A binder for this site on the bacterial BrnT family toxin has a mixed surface to cover: hydrophobic side chains displayed on β-strands, exposed backbone groups that need hydrogen-bond partners, and acidic residues around the rim. It must exclude water from the greasy parts without stranding the polar ones.

Target sequence: MEYKWDETKNEANIRKHKIDFSDVPAVFKGAMLIDYADRFDYGEDRWIGMGLLYGIVVVVVFTEPGEDTLRIISARKGVATEAESFGYG

Starting design, a 70-residue helical minibinder: HIREEFVKIILRVLRKGRKTGKGSPIDVHEEVVKQMKEKIAKQPEEEKKESLEYLNDYEENFRNSVAANQ

All structures and binding effects described here are predicted by computation, and none has been measured. The binder's first helix lies against target Ile34, Trp47 and Phe62, while its third runs past target Ala31, Leu33 and Phe86. Each candidate is made by mutating the incumbent, the best binder design so far, and its mutations are kept only if it takes that place.

## Candidate 1: E4Y, K8R

The pair E4Y and K8R scores level with the starting design. In helix 1, Tyr4 still touches target Met1 but gives up the glutamate's hydrogen bond to target Tyr3 and contact with Lys29. Arg8 preserves the salt bridge to target Asp68, suggesting that either positive side chain serves.

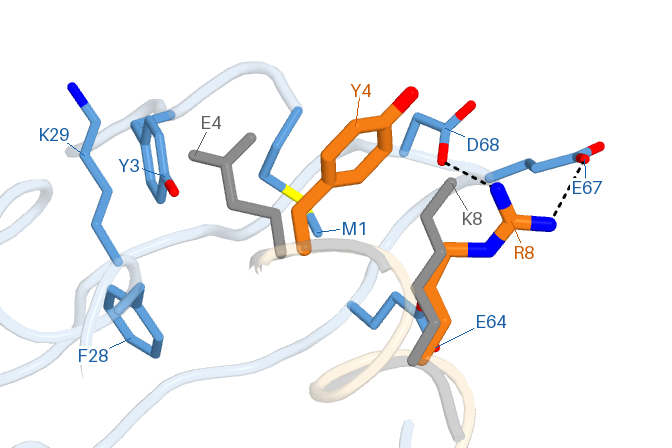
E4Y and K8R near target Met1, Tyr3, Lys29 and Asp68, with old side chains gray, new ones orange and target residues blue. These views use one predicted model apiece and draw its polar contacts as dashes; a bond that most other predictions lack is treated as absent in the text.

## Candidate 2: N61H

N61H is expected to help, and becomes the incumbent. Like the asparagine, this helix 3 histidine rests against target Leu33 and Phe86, but it adds a hydrogen bond to the Phe86 backbone. A ring that can both pack and hydrogen-bond plausibly suits this partly polar spot.

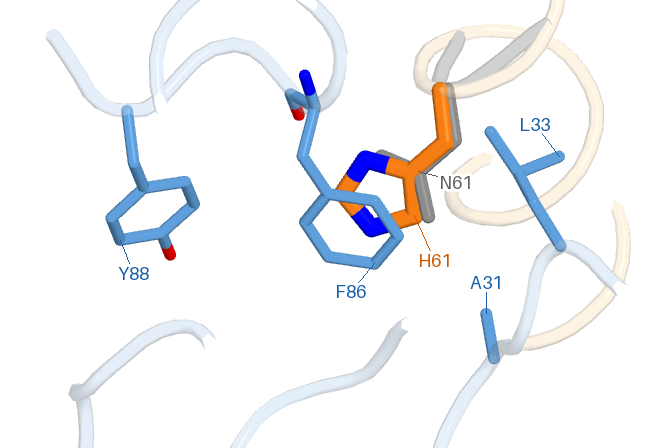
N61H beside target Leu33 and Phe86.

## Candidate 3: L11F, Y54Q, N64E

Combining L11F, Y54Q and N64E is computed to be strongly unfavorable. In the incumbent, Leu11 sits among target Ile34, Trp47 and Phe62, Tyr54 covers target Gly30 and Ala31, and Asn64 meets target Gly87. The candidate cannot be placed reliably on the target, so crowding by the larger Phe11 is only one possible cause.

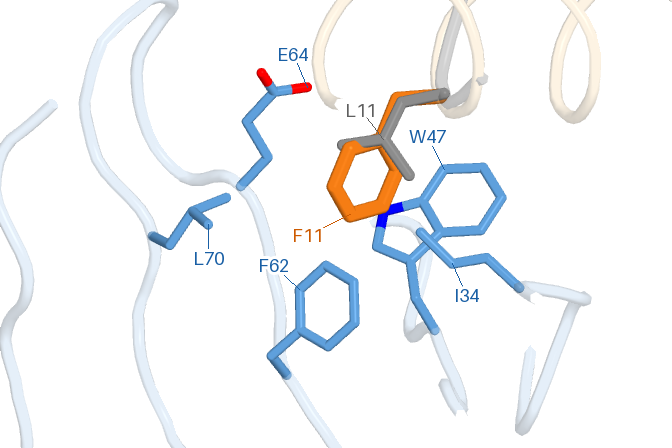
L11F laid onto the earlier design's pose, near target Ile34, Trp47 and Phe62.

## Candidate 4: H1S, N64A, S65Y

With H1S, N64A and S65Y, the design is predicted to bind more tightly, and all three are kept. Tyr65 retains the serine's backbone hydrogen bond to target Ser85 and reaches target Leu33, as binder Phe62 now does too. Ala64 loosens the contact with target Gly87, and Ser1 merely grazes target Lys29. Better burial of Leu33 is a plausible reason, though no mutation is isolated.

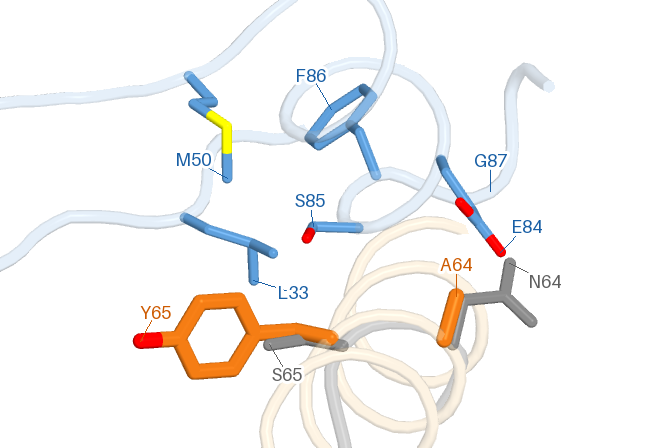
N64A and S65Y near target Leu33, Ser85 and Gly87.

## Candidate 5: E4N, Y58A

The candidate carrying E4N and Y58A scores far below the incumbent. Asn4 loses the hydrogen bond to target Tyr3, and Ala58 cannot reach target Leu33 as the tyrosine does. Binder Leu11 and His61 also part from target Ile34 and Leu33, respectively. Shortening side chains on both helices may leave too little packing.

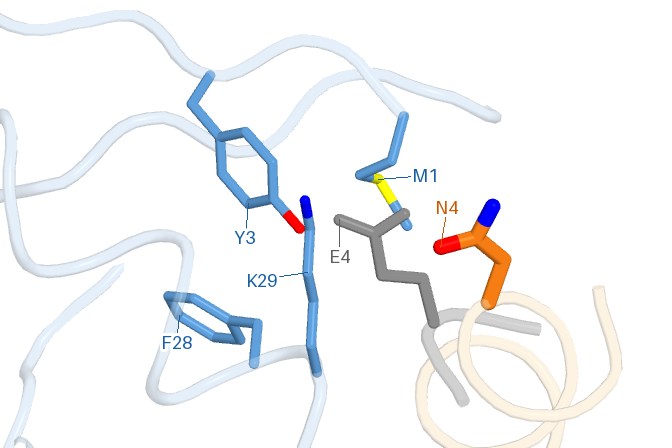
E4N near target Met1, Tyr3 and Lys29.

## Candidate 6: L11F, Y58V

L11F with Y58V is expected to hurt greatly. The mutations replace the leucine in the target's hydrophobic patch and the tyrosine on target Leu33, and no trustworthy binding arrangement emerges. Both candidates containing Phe11 behave this way, which casts suspicion on it without clearing its partners.

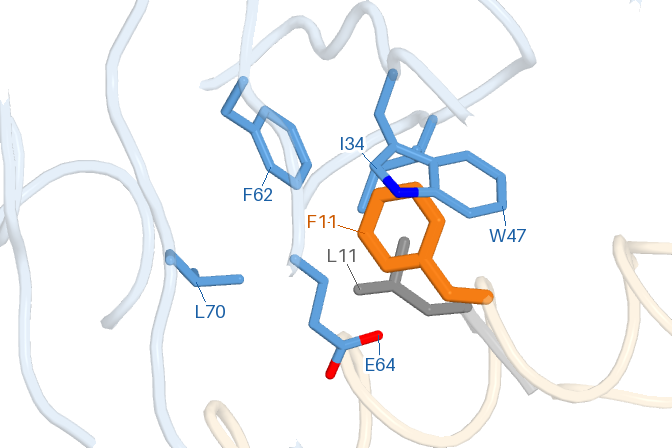
L11F superimposed on the earlier design's pose, beside target Ile34, Trp47 and Phe62.

## Candidate 7: V7T

V7T is predicted to make the design bind more weakly. Val7, in helix 1, packs against target Phe28, whereas threonine hydrogen-bonds to that residue's backbone. The two side chains are similar in shape, so the new bond probably fails to repay the lost hydrophobic contact and the cost of stripping water from a hydroxyl.

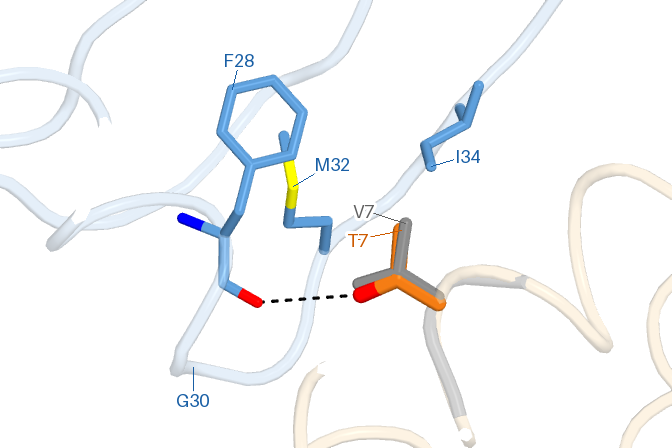
V7T beside target Phe28, Met32 and Ile34.

## Candidate 8: L11I, Y65W

L11I and Y65W together are computed to be neutral. Ile11 holds target Trp47 and Phe62 but releases Ile34, while Trp65 reproduces the tyrosine's contacts with target Leu33 and Ser85. Both positions appear to tolerate a close chemical relative.

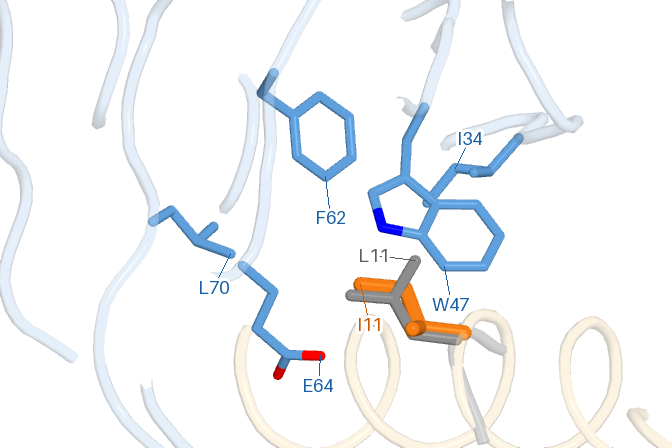
L11I near target Ile34, Trp47 and Phe62.

## Candidate 9: E45A

E45A is expected neither to help nor to hurt, and is set aside. Neither glutamate nor alanine at this helix 3 position makes lasting contact with the target.

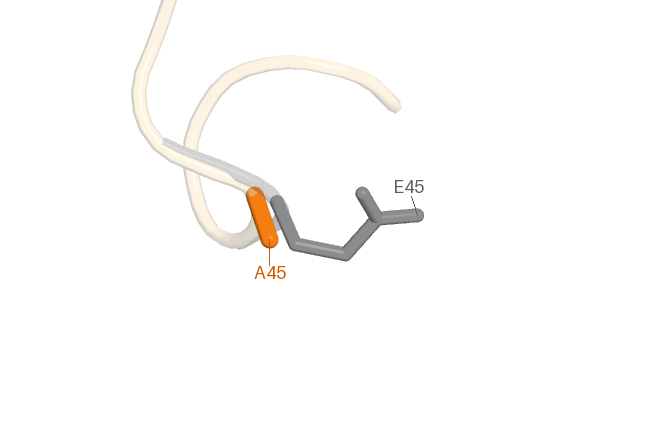
E45A, with no target residue close enough to draw.

## Candidate 10: Y54F, Y58Q

Y54F with Y58Q scores about the same as the incumbent. Phe54 keeps target Gly30 but loses Ala31. Gln58 leaves target Leu33, instead touching Ala31 and hydrogen-bonding to the Met32 backbone. That bond, and another from binder Arg3 to the backbone of target Lys29, may offset the packing lost here and elsewhere.

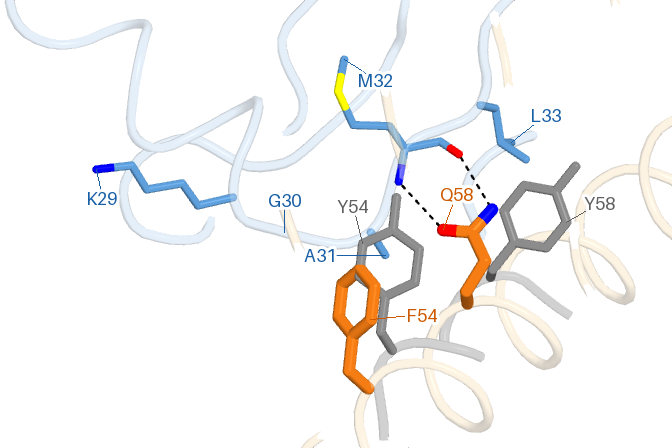
Y54F and Y58Q along target Lys29 to Leu33.

## Candidate 11: H29F, E45A

The design with H29F and E45A is expected to be a stronger binder, and takes over as incumbent. Since E45A alone is neutral, the gain probably depends on Phe29, in the binder's second helix. Neither position engages the target before or after, so contacts offer no explanation.

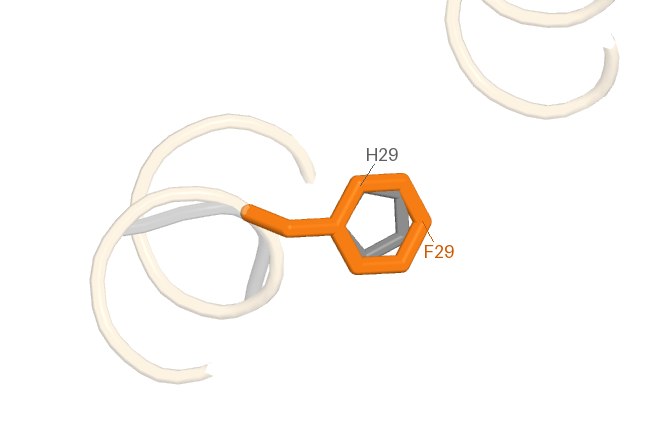
H29F, with no target residue near enough to show.

## Candidate 12: R3Y, Y54E, F62W

Together, R3Y, Y54E and F62W are computed to be highly unfavorable. Tyr3 extends the arginine's contact with target Lys29 to Gly30 and Ala31, which Glu54 abandons. Trp62 presses more fully on target Leu33, but binder Tyr58 loses that residue and binder Leu11 loses target Ile34. The new rings may displace existing packing more than they add to it.

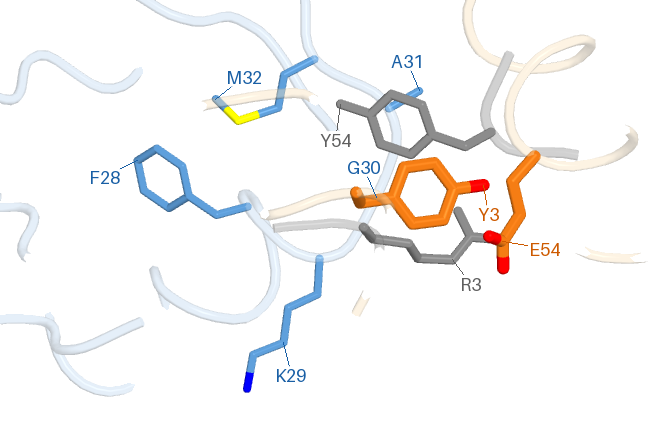
R3Y and Y54E near target Lys29, Gly30 and Ala31.

## Candidate 13: I26E

I26E leaves predicted binding essentially unchanged. This helix 2 position has no persistent target contact with either side chain, which may be why the added charge matters little.

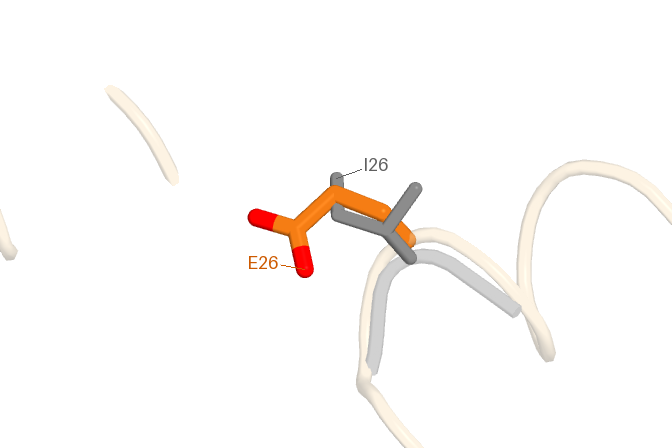
I26E, with no target residue within drawing range.

## Candidate 14: G23D, N56S

G23D with N56S scores above the incumbent, and both carry forward. Position 23 lies in a binder loop and position 56 in helix 3, neither in steady touch with the target in either design. An effect on the binder's own fold is conceivable, but the contacts do not account for the gain.

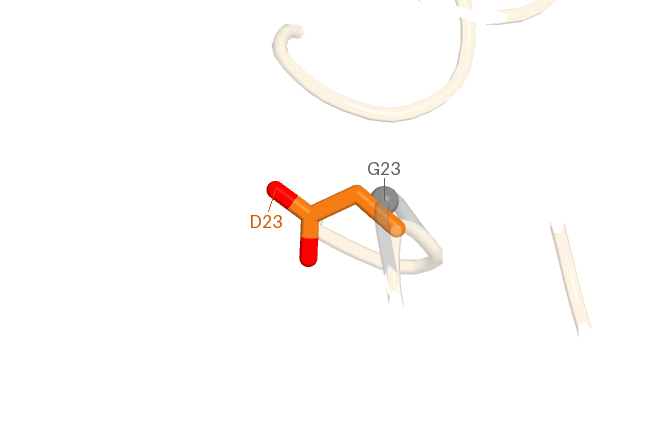
G23D, with no target residue close enough to appear.

## Candidate 15: R3Q, H61W

R3Q and H61W are jointly expected to hurt. Gln3 keeps target Lys29 and adds Gly30. Trp61 retains the histidine's contacts and adds target Ala31 and Leu52, but the backbone hydrogen bond between binder Tyr65 and target Ser85 disappears. The bulkier ring may push the end of helix 3 out of position.

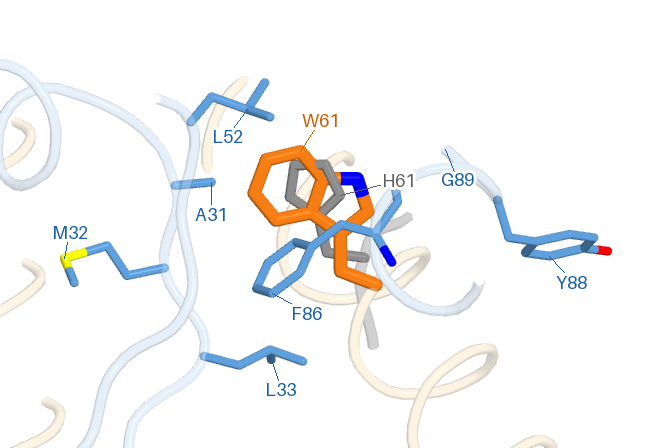
H61W among target Ala31, Leu33, Leu52 and Phe86.

## Candidate 16: I10Q, L14N, E59Q

With I10Q, L14N and E59Q, the candidate is expected to be a weaker binder. In the incumbent, Ile10 and Leu14 both cover target Ile34. Their replacements hydrogen-bond to its backbone, with Gln10 also bonding to the backbone of target Met32, while position 59 stays off the interface. As with Thr7, polar bonds seem a poor exchange for hydrophobic burial along helix 1.

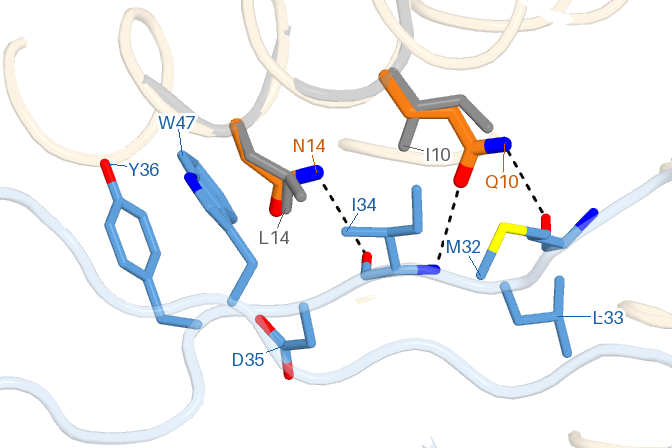
I10Q and L14N near target Met32, Ile34 and Trp47.

## Candidate 17: E4I, V7F, L14E

The design bearing E4I, V7F and L14E is predicted to bind far more weakly. Ile4 cannot hydrogen-bond to target Tyr3, Phe7 reaches beyond target Phe28 to Ile34 and Phe62, and Glu14 puts a negative charge beside target Asp35. Binder Arg15 also loses its salt bridge to target Asp45. Repulsion and crowding are both plausible, and cannot be separated here.

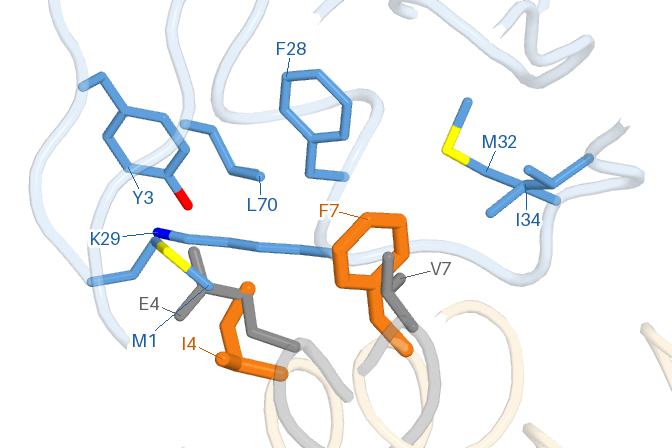
E4I and V7F near target Met1, Tyr3, Phe28 and Ile34.

## Candidate 18: Y54L, Y58I

Y54L with Y58I scores below the incumbent. Leu54 still covers target Gly30 and Ala31, but Ile58 trades the tyrosine's hold on target Met32 and Leu33 for Ala31, and binder Leu11 slips off target Ile34. Unlike the tolerated Gln58, isoleucine offers no side-chain hydrogen bond in compensation, which may explain the difference.

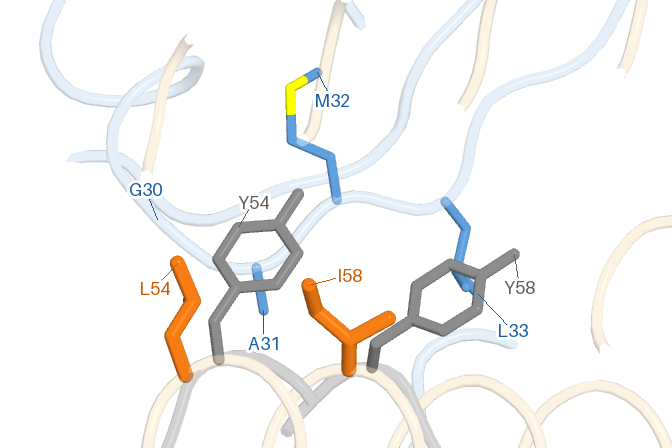
Y54L and Y58I along target Gly30 to Leu33.

## Candidate 19: R3L, R15W

Pairing R3L with R15W is computed to be unfavorable. Leu3 maintains contact with target Lys29. Trp15 hydrogen-bonds to target Asp45 but forfeits the arginine's salt bridges to Asp45 and Glu64 and its packing against Trp47. Lost charge pairing is the likelier cause, although neither mutation is tested alone.

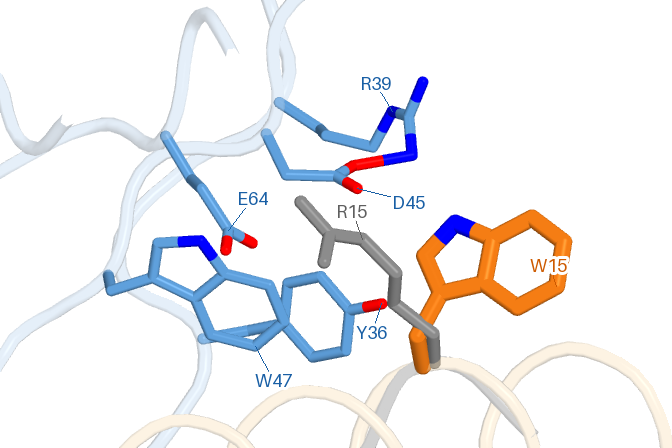
R15W near target Asp45, Trp47 and Glu64.

## What the target asks of a binder

The best design overall is candidate 14, which scores far above the start and has a confidently predicted interface. It carries H1S, G23D, H29F, E45A, N56S, N61H, N64A and S65Y.

Final sequence: SIREEFVKIILRVLRKGRKTGKDSPIDVFEEVVKQMKEKIAKQPAEEKKESLEYLSDYEEHFRAYVAANQ

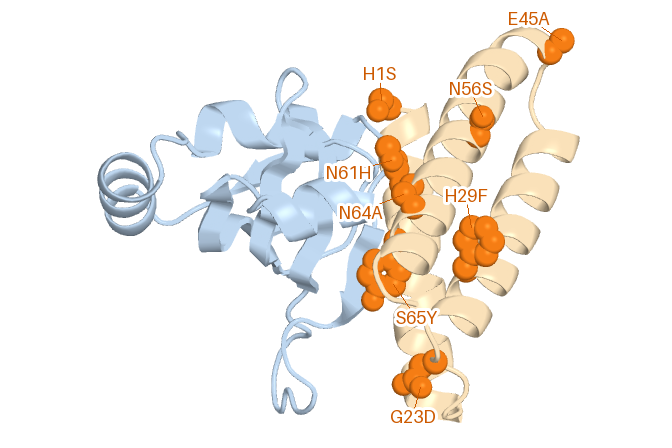
The final complex, with the target pale blue, the binder pale orange and side chains that differ from the start as orange spheres.

On helix 1, the predictions favor moderately sized aliphatic side chains at positions 7, 10, 11 and 14, covering target Phe28, Ile34, Trp47 and Phe62. Positive charges border them: lysine or arginine at position 8 for target Asp68, and arginine at 15 for target Asp45 and Glu64.

On helix 3, they favor rings at positions 54, 58, 61 and 65, around target Gly30 to Leu33, although a hydrogen-bonding glutamine appears acceptable at 58. Histidine at 61 bonds to the backbone of target Phe86, and tyrosine or tryptophan at 65 covers target Leu33 while keeping the backbone bond to Ser85. Positions outside the interface can also improve predicted binding.

The designs that the predictions disfavor have polar or acidic residues on the hydrophobic face of helix 1, small or branched aliphatic residues at 58, or bulky rings at 7, 11, 15 or 61. Most of this evidence comes from combined mutations, but it suggests that a new contact is most useful when it leaves the existing packing and charge pairs intact.